# Fitting an antibody to a charged protein surface

A surface crowded with charged side chains poses a chemical problem: water already solvates them well, so a binder must replace whatever interactions it displaces. The target here is such a case, a penicillin-binding C-terminal domain-containing protein from unclassified Elusimicrobiota, possibly a single domain of it. All structures and binding effects described here are predicted, not measured.

Target: MARNKMKSTTTFEEREIPCHRLASVSIEYPRNGETITHPSYTVQISAIPEAIGVEISIDGGEWLACRESLGLWWYDWERYEPGEHRLLVRISKDGGIVETSTPRRFTVILPS

Starting antibody Fv: VH: EVQLVESGGGLIQPGGSLRLSCVVSGFIFSSSNMSWIRQAPGKGLEWVSVITSSGNTKYADSVKGRFTISRDSSQNTLYLQMNSLRAEDTAVYYCARNKYGFDAWGQGTLVTVSS VL: DIQMTQSPSPLSASVGDRVTITCQASQDIIFMLNWYQQKPGKAPKLLIHDADFLKAGVPSRFSGSGSGTDFTFTISSLQPEDIATYYCQQGDNYPWTFGGGTKVEIK

Predicted complex (target, then binder):
């Protein structure tokens, strides 16, 4: 099961040391530690081709379906609070297999 | 400052009813997931119920059919309606915000169910 | 239901000691494990979420690790103010469940 997902890596020997693995599902945007200042944001998610569905949990909330387009998965997020946020995504595959990403953390600052 | 203040606890006979309230401030209540968690005297913590920002509710099996969680977003108040109370429901009841864990707690209100 | 088993309980240690508490889940919860501190007469306080993330404002002597079913909570150098009962809690699946608690005392 995906415990702690790493960014995609390319060098063979260096990737072995930090336990490099290709992530089954990964949040591409927002980036870890990013600051979001717009009142809406589209979350971009990559997943392995075998994924038949991707869901997102925002701040520990219920799992919500993401839409597939252009070989990626997306969630259009609006009406969020200022402050720190955490996202998780998970995939489903044939046979009912579910794999969950590492947490994505970032900050929202909205104009007053 | 995030604040949660429970009230409504007291002494009640088995089979009785009580309604707990939790008044909150310092965060957007209507978009938050909220739980009740209880702790029997000298015992550990037990999750009781949650209401999500979308209004969905879940309950521990020990309270299903007897307790009802609800909220009034206009008054920033979370409720727990407790019916058919039993001695094993005796506990301090905490309201808590669910975010990534129970990241904000009230100080609790004591419910004692005793004949 | 996912059962959470903590050990040891209770635990006695000296000021300055490294304290380790373990928590086992009855099934795989990946990293969805939280740690709480509770002092007598007070509400619990979240210290660590997602197995190893310290909540803002929590002293760096506290740490967490683990995944799957086996998790560890560590106080690197026990301070007198750390006397409390510590609880683990899984947030993977309803009903959300807590460990039985580990009371940490100074000997």
């Amino acid at each position: 099961m995906a415990r702690n997902k790493m960014k995609s890596t390319t060098t063979f020997e260096e990737r072995e040391i930090p336990c490099h693995r290709l992530a089954s599902v990964s949040i591409e945007y927002p980036r870890n530690g990013e600051t979001i200042t717009h009142p809406s944001y589209t979350v971009q998610i990559s997943a392995i081709p075998e994924a038949i569905g991707v869901e997102i949990s925002i701040d520990g909330g219920e799992w919500l379906a993401c839409r597939e387009s252009l070989g990626l998965w997306w969630y259009d997020w609006e009406r969020y609070e200022p402050g720190e946020h955490r996202l998780l995504v998970r995939i489903s595959k044939d046979g009912g297999i579910v794999e969950t990403s590492t947490p994505r953390r970032f900050t929202v600052i909205l104009p007053s | 400052e995030v604040q949660l203040v429970e009230s409504g606890g007291g002494l009640i006979q088995p089979g009785g009813s009580l309604r707990l309230s939790c008044v909150v401030s310092g965060f957007i209540f209507s978009s938050s997931n909220m739980s009740w968690i209880r702790q029997a005297p000298g015992k550990g913590l037990e999750w009781v119920s949650v209401i999500t920002s979308s209004g969905n509710t879940k309950y521990a099996d020990s309270v299903k059919g007897r307790f009802t969680i609800s909220r009034d977003s206009s008054q920033n108040t979370l409720y727990l309606q407790m019916n058919s109370l039993r001695a094993e429901d005796t506990a301090v009841y905490y309201c808590a915000r669910n975010k990534y864990g129970f990241d904000a707690w009230g100080q609790g209100t004591l419910v004692t169910v005793s004949s | 239901d996912i059962q959470m088993t903590q050990s040891p309980s209770p635990l006695s240690a000296s000021v300055g000691d490294r304290v380790t508490i373990t928590c086992q889940a009855s099934q795989d919860i990946i990293f969805m494990l939280n740690w709480y501190q509770q002092k007598p007469g007070k509400a619990p306080k979240l210290l660590i979420h997602d197995a190893d993330f310290l909540k803002a404002g929590v002293p760096s002597r506290f740490s967490g690790s683990g995944s799957g079913t086996d998790f560890t909570f560590t106080i690197s150098s026990l301070q007198p103010e750390d006397i409390a009962t510590y609880y683990c809690q899984q947030g993977d699946n309803y009903p959300w469940t807590f460990g039985g608690g580990t009371k940490v005392e100074i000997k």

Numbering is sequential along each chain. Antibody residues are labelled heavy-chain or light-chain, and unlabelled residues belong to the target. Each mutant is compared with the parent, the best design so far.

Initially, the heavy chain meets the acidic loop residues Asp59, Glu62 and Glu81. The light chain lies across Leu88 and Pro103, with light-chain Asp50 forming salt bridges to Arg86 and Arg105.

## The acidic loops and neighbouring arginines

Heavy-chain Ser31→Tyr/Ser54→Ile/Tyr100→Leu is a far better predicted binder and becomes the parent. Heavy-chain Tyr31 lies against Arg79, Tyr80 and Glu81, where serine had no steady contact. Heavy-chain Leu100 keeps tyrosine's contact with Arg86 and adds a backbone-to-backbone hydrogen bond with Asp59, while heavy-chain Ile54 gives up a hydrogen bond to Glu62. The pose also shifts, so no single mutation can take the credit.

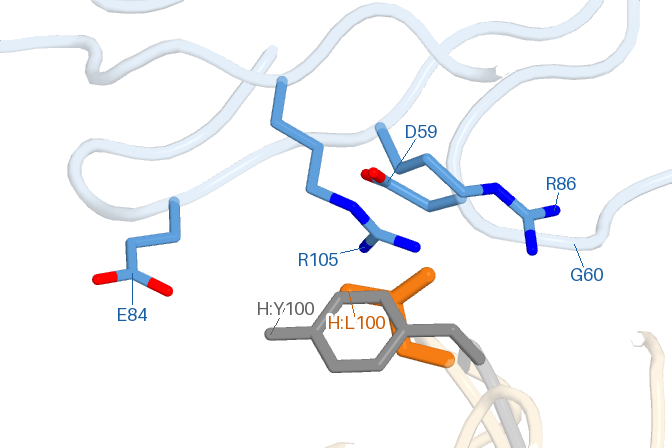
Heavy-chain Tyr100→Leu near Asp59 and Arg86, with the old side chain gray, the new one orange and target residues blue. These views use one predicted model apiece and draw its polar contacts as dashes; only those that persist from model to model count as bonds in the text.

Heavy-chain Lys58→Tyr with light-chain Phe53→Arg ranks higher, and both are carried forward. The tyrosine hydrogen-bonds to Glu62, which lysine did not steadily engage. The arginine rests against Arg105 as phenylalanine did, but brings like charges together, so the contacts offer no clear benefit there.

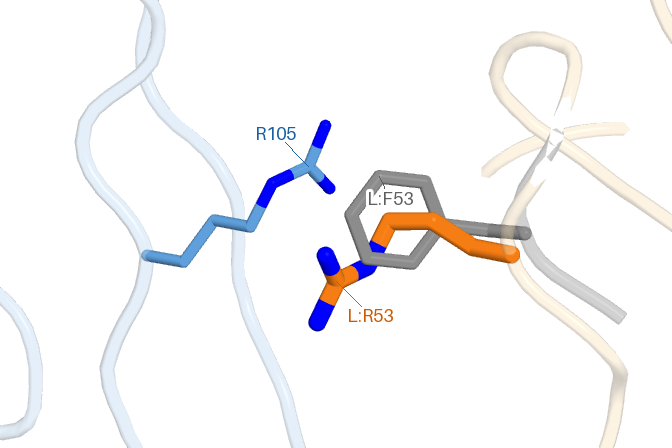
Light-chain Phe53→Arg beside Arg105.

Heavy-chain Ile28→Arg/Ile54→Lys/Leu100→Tyr underperforms in silico. Heavy-chain Arg28 preserves the contacts with Glu81, and heavy-chain Lys54 leaves Glu62 for Leu64 and Tyr75. Heavy-chain Tyr100 hydrogen-bonds to the backbone of Glu84, His85 and Arg86 but loses leucine's packing against Arg86. Heavy-chain Ser53 also loses its bond to Arg79. The new polar contacts may not repay the cost of shedding water.

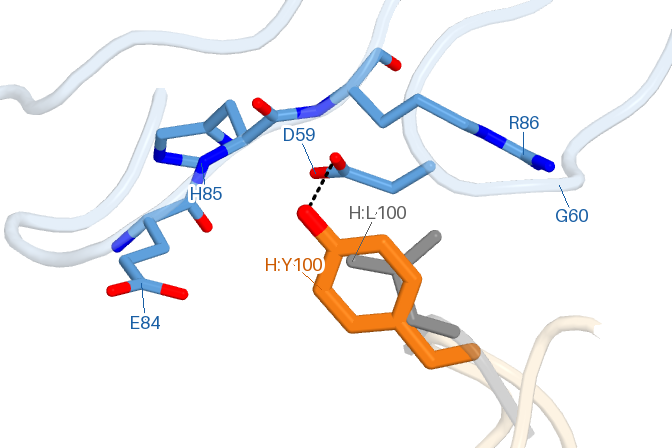
Heavy-chain Leu100→Tyr near Asp59, Glu84, His85 and Arg86.

Heavy-chain Phe27→Tyr/Lys99→Asn with light-chain Arg53→Gly ranks far lower, and no reliable complex is predicted. In the parent, these positions respectively graze Glu81, lie against Asp59 and touch Arg105. Removing positive charge near an acidic loop may matter, but the cause cannot be located.

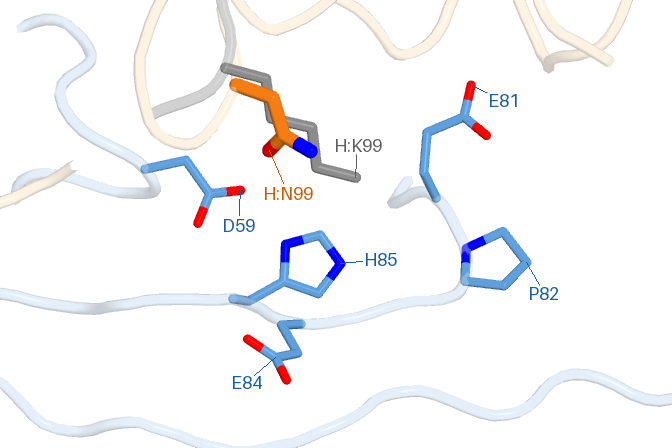
Heavy-chain Lys99→Asn with Asp59, Glu81 and Glu84.

## Around Glu62, Trp63 and Glu81

For heavy-chain Thr52→Ser with light-chain Asp92→Tyr, the predicted effect is positive, and this mutant becomes the parent. Serine keeps the hydrogen bond to Glu62 with less bulk. Light-chain Tyr92 nestles against Trp63 and adds a backbone hydrogen bond, where aspartate had no lasting contact. An aromatic ring is a plausible partner for the broad indole. Meanwhile, heavy-chain Ile54 moves from Glu62 to the nonpolar Leu64.

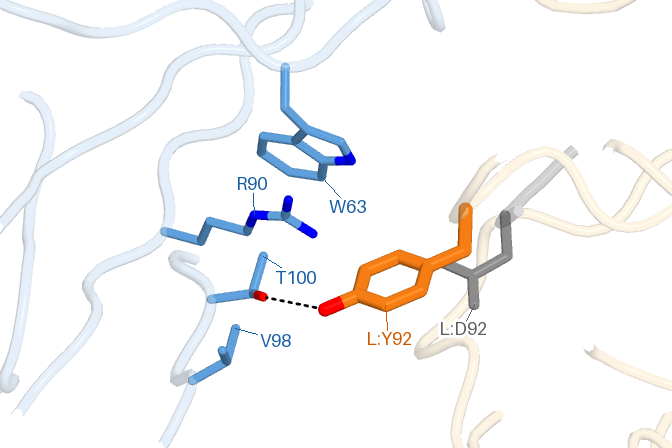
Light-chain Asp92→Tyr near Trp63, Arg90 and Thr100.

Heavy-chain Tyr31→Arg/Leu100→Tyr with light-chain Tyr92→Ile comes out far behind in the prediction. Light-chain Ile92 retains the backbone bond to Trp63 but not the packing, and heavy-chain Arg31 trades packing against Tyr80 for a bond to its backbone. Heavy-chain Tyr100 again bonds to the Glu84 strand, while heavy-chain Ser30 and Ser53 release Arg79. Losing the rings at Trp63 and Tyr80 may contribute.

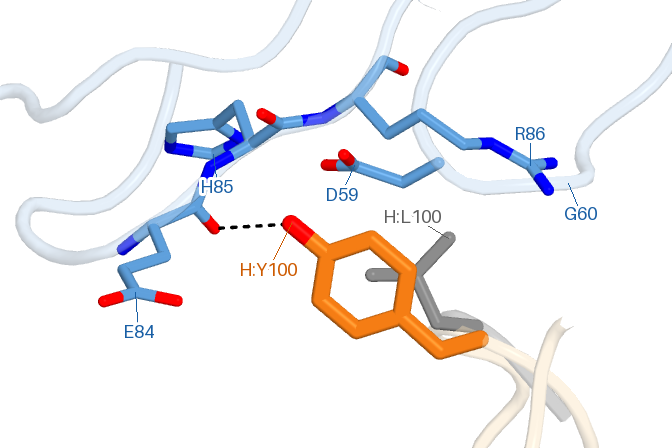
Heavy-chain Leu100→Tyr beside Asp59, His85 and Arg86.

Heavy-chain Arg97→Lys with light-chain Tyr94→Leu outperforms the parent in silico and replaces it. Lysine forms a salt bridge with Glu81, which arginine only brushed, suggesting that geometry matters as well as charge. Heavy-chain Lys99 switches from Glu81 to Asp59 and the Glu84 backbone. Light-chain Leu94 loses tyrosine's contact with Glu62, while light-chain Trp96 gains one with Gly61.

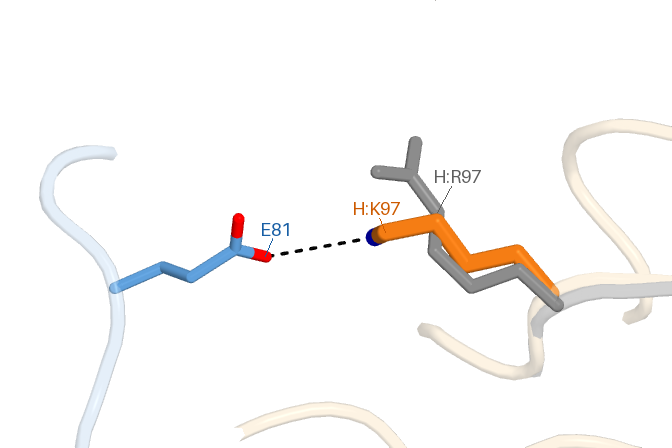
Heavy-chain Arg97→Lys beside Glu81.

Heavy-chain Ser52→Arg/Leu100→His is a much poorer predicted binder. Arginine replaces serine's hydrogen bond to Glu62 with a salt bridge, and histidine exchanges Arg86 for His85 and the Glu84 backbone. Heavy-chain Ile28 and Ile54 lose Glu81 and Leu64, respectively, so the larger side chains may unseat neighbouring contacts.

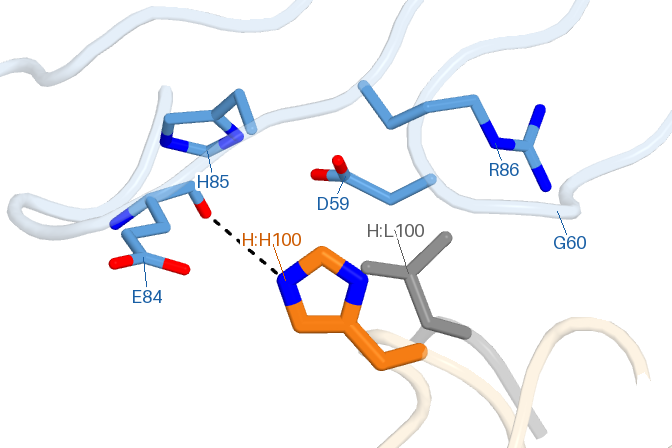
Heavy-chain Leu100→His near Asp59, Glu84, His85 and Arg86.

## The Leu88 patch and the Arg79 loop

Heavy-chain Ser32→Gly with light-chain Phe31→Trp ranks lower. Tryptophan keeps the nonpolar contacts with Leu88 and Pro103 and extends to Arg86. Glycine loses a marginal contact with Glu81, whose packing partner changes from heavy-chain Ile28 to heavy-chain Phe27. Added loop flexibility could be costly, but the contacts do not settle the cause.

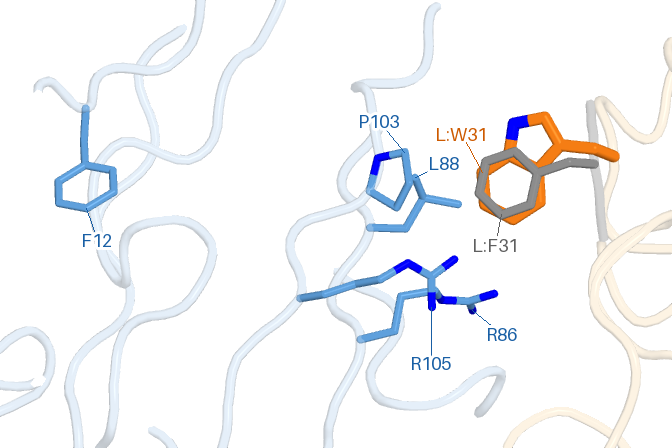
Light-chain Phe31→Trp near Arg86, Leu88 and Pro103.

The predicted effect of heavy-chain Tyr31→Ser/Lys99→Asn is negative. Serine offers a hydrogen bond to the Arg79 backbone in place of a ring spanning Arg79, Tyr80 and Glu81. Asparagine, shorter than lysine and uncharged, scarcely reaches Asp59 and loses the Glu84 bond. Either loss could contribute.

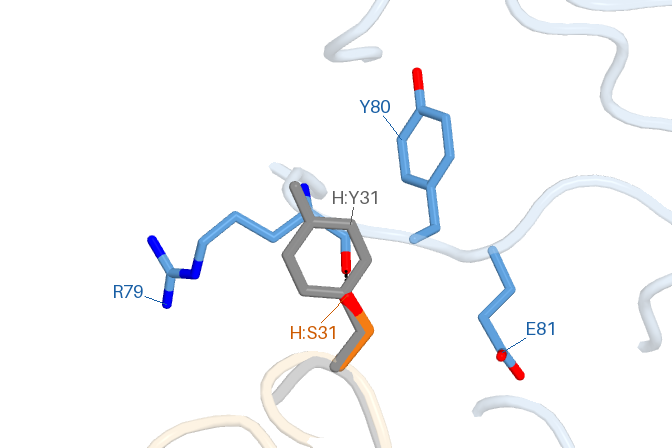
Heavy-chain Tyr31→Ser beside Arg79, Tyr80 and Glu81.

Heavy-chain Lys97→Arg with light-chain Ile30→Tyr/Asn93→Ser comes out behind in the prediction. Arginine again fails to bridge to Glu81, and heavy-chain Lys99 takes over that role, abandoning Asp59 and Glu84. This suggests that lysines at both positions let each serve its own site. Light-chain Tyr30 touches Thr100 as isoleucine did, while light-chain Ser93 loses the hydrogen bond to Arg90.

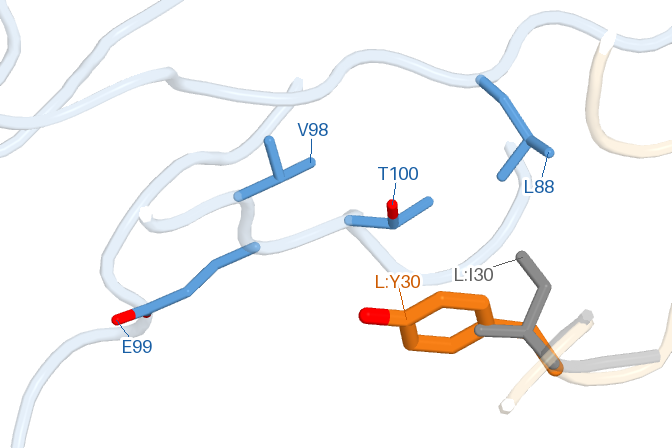
Light-chain Ile30→Tyr near Leu88 and Thr100.

## The Asp59 loop and its surroundings

Heavy-chain Ser32→Val/Ser52→Lys underperforms badly in silico. Valine presses against Glu81, which serine only grazed, and lysine turns the hydrogen bond to Glu62 into a salt bridge. Yet heavy-chain Ile28 and Ile54 lose their contacts, just as with heavy-chain Arg52. The repetition suggests that a long cation fits poorly here, although neither is tested alone.

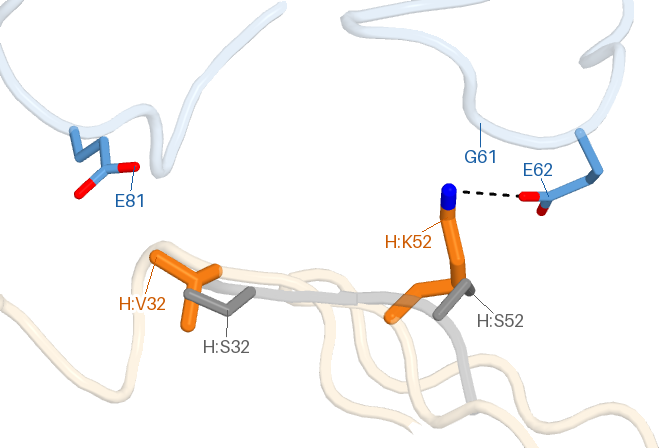
Heavy-chain Ser52→Lys/Ser32→Val with Gly61, Glu62 and Glu81.

Heavy-chain Ile54→Arg with light-chain Asp50→Tyr/Gly91→Gln ranks far lower. The arginine keeps Leu64 and adds a bond to Tyr75, and both new light-chain residues hydrogen-bond to the Gly60 backbone. However, the salt bridges to Arg86 and Arg105 vanish, light-chain Arg53 now sits near the like-charged Arg86, and heavy-chain Leu100 loses its backbone bond to Asp59. Uncompensated positive charge is a plausible cost.

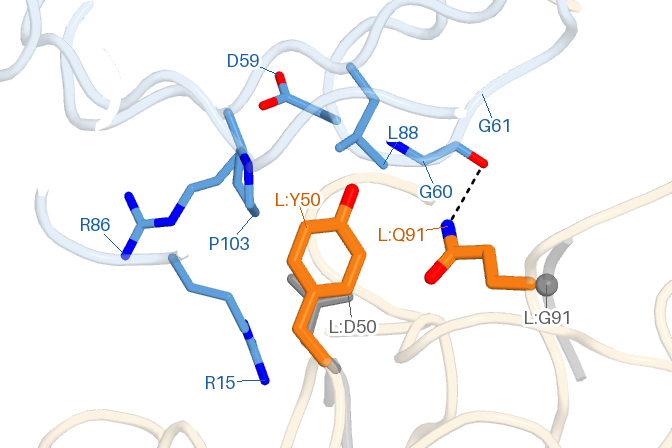
Light-chain Asp50→Tyr/Gly91→Gln near Asp59, Gly60 and Arg86.

Heavy-chain Tyr31→Ser/Lys99→Asn with light-chain Tyr92→Asp is a far poorer predicted binder, with no dependable pose. The same heavy-chain pair alone gave a smaller setback from this parent. The difference points to light-chain Tyr92, which in the parent lies against Trp63 and hydrogen-bonds to Thr100, as important at least when the heavy chain has lost contacts.

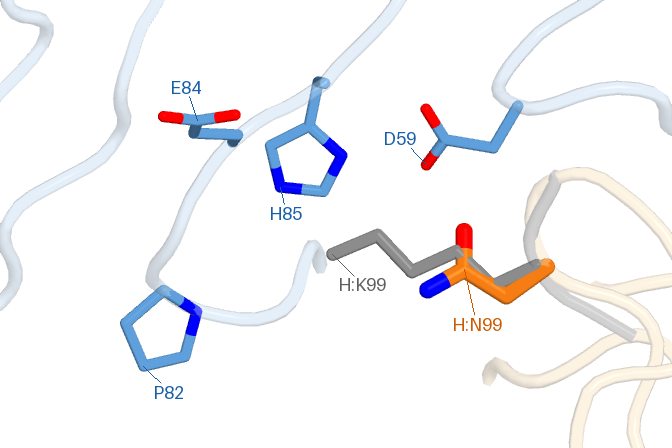
Heavy-chain Lys99→Asn with Asp59, Glu84 and His85.

Heavy-chain Ser53→Tyr/Tyr58→Lys ranks about level with the parent, which is retained. Heavy-chain Tyr53 contacts Ile58 and Tyr75 in place of the backbone bond to Arg79. Heavy-chain Lys58 gives up tyrosine's hydrogen bond and packing at Glu62. Gains and losses may cancel, or both may be small.

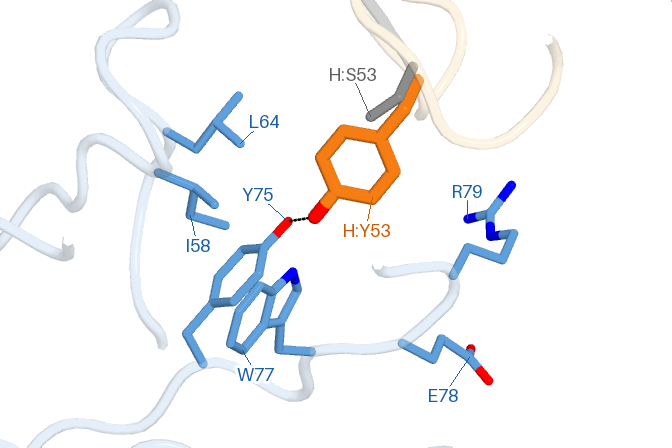
Heavy-chain Ser53→Tyr near Ile58, Tyr75 and Arg79.

## What the target asks of a binder

The best design carries heavy-chain Ser31→Tyr/Thr52→Ser/Ser54→Ile/Lys58→Tyr/Arg97→Lys/Tyr100→Leu and light-chain Phe53→Arg/Asp92→Tyr/Tyr94→Leu. It ranks far higher than the start, with a confidently predicted interface.

Final sequence: VH: EVQLVESGGGLIQPGGSLRLSCVVSGFIFSYSNMSWIRQAPGKGLEWVSVISSIGNTYYADSVKGRFTISRDSSQNTLYLQMNSLRAEDTAVYYCAKNKLGFDAWGQGTLVTVSS VL: DIQMTQSPSPLSASVGDRVTITCQASQDIIFMLNWYQQKPGKAPKLLIHDADRLKAGVPSRFSGSGSGTDFTFTISSLQPEDIATYYCQQGYNLPWTFGGGTKVEIK

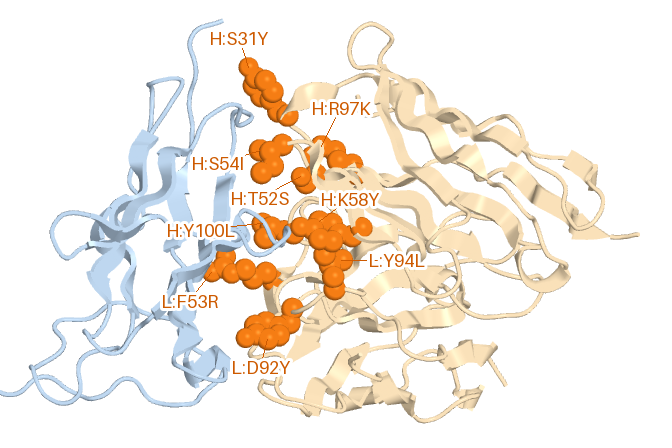
The final complex, with the target pale blue, the binder pale orange and side chains that differ from the start as orange spheres.

Because the mutations come in groups, most preferences for single positions are inferences. The predictions favor aromatic rings at heavy-chain 31, against the Arg79 to Glu81 loop, and at light-chain 92, against Trp63. They favor nonpolar side chains elsewhere: heavy-chain Leu100 between Asp59 and Arg86, heavy-chain Ile54 at Leu64, and light-chain Phe31 over Leu88 and Pro103.

Charge is favored in particular places: heavy-chain Lys97 for Glu81, heavy-chain Lys99 beside Asp59, and light-chain Asp50 for Arg86 and Arg105. Glu62 appears well served by neutral hydrogen-bond donors, notably heavy-chain Ser52 and Asn56.

The predictions argue against long cations at heavy-chain 52 or 54, polar rings at heavy-chain 100, asparagine at heavy-chain 99 and removal of the light-chain Asp50 carboxylate. On this surface, an added salt bridge or hydrogen bond seems to offer little when it displaces the contacts around it.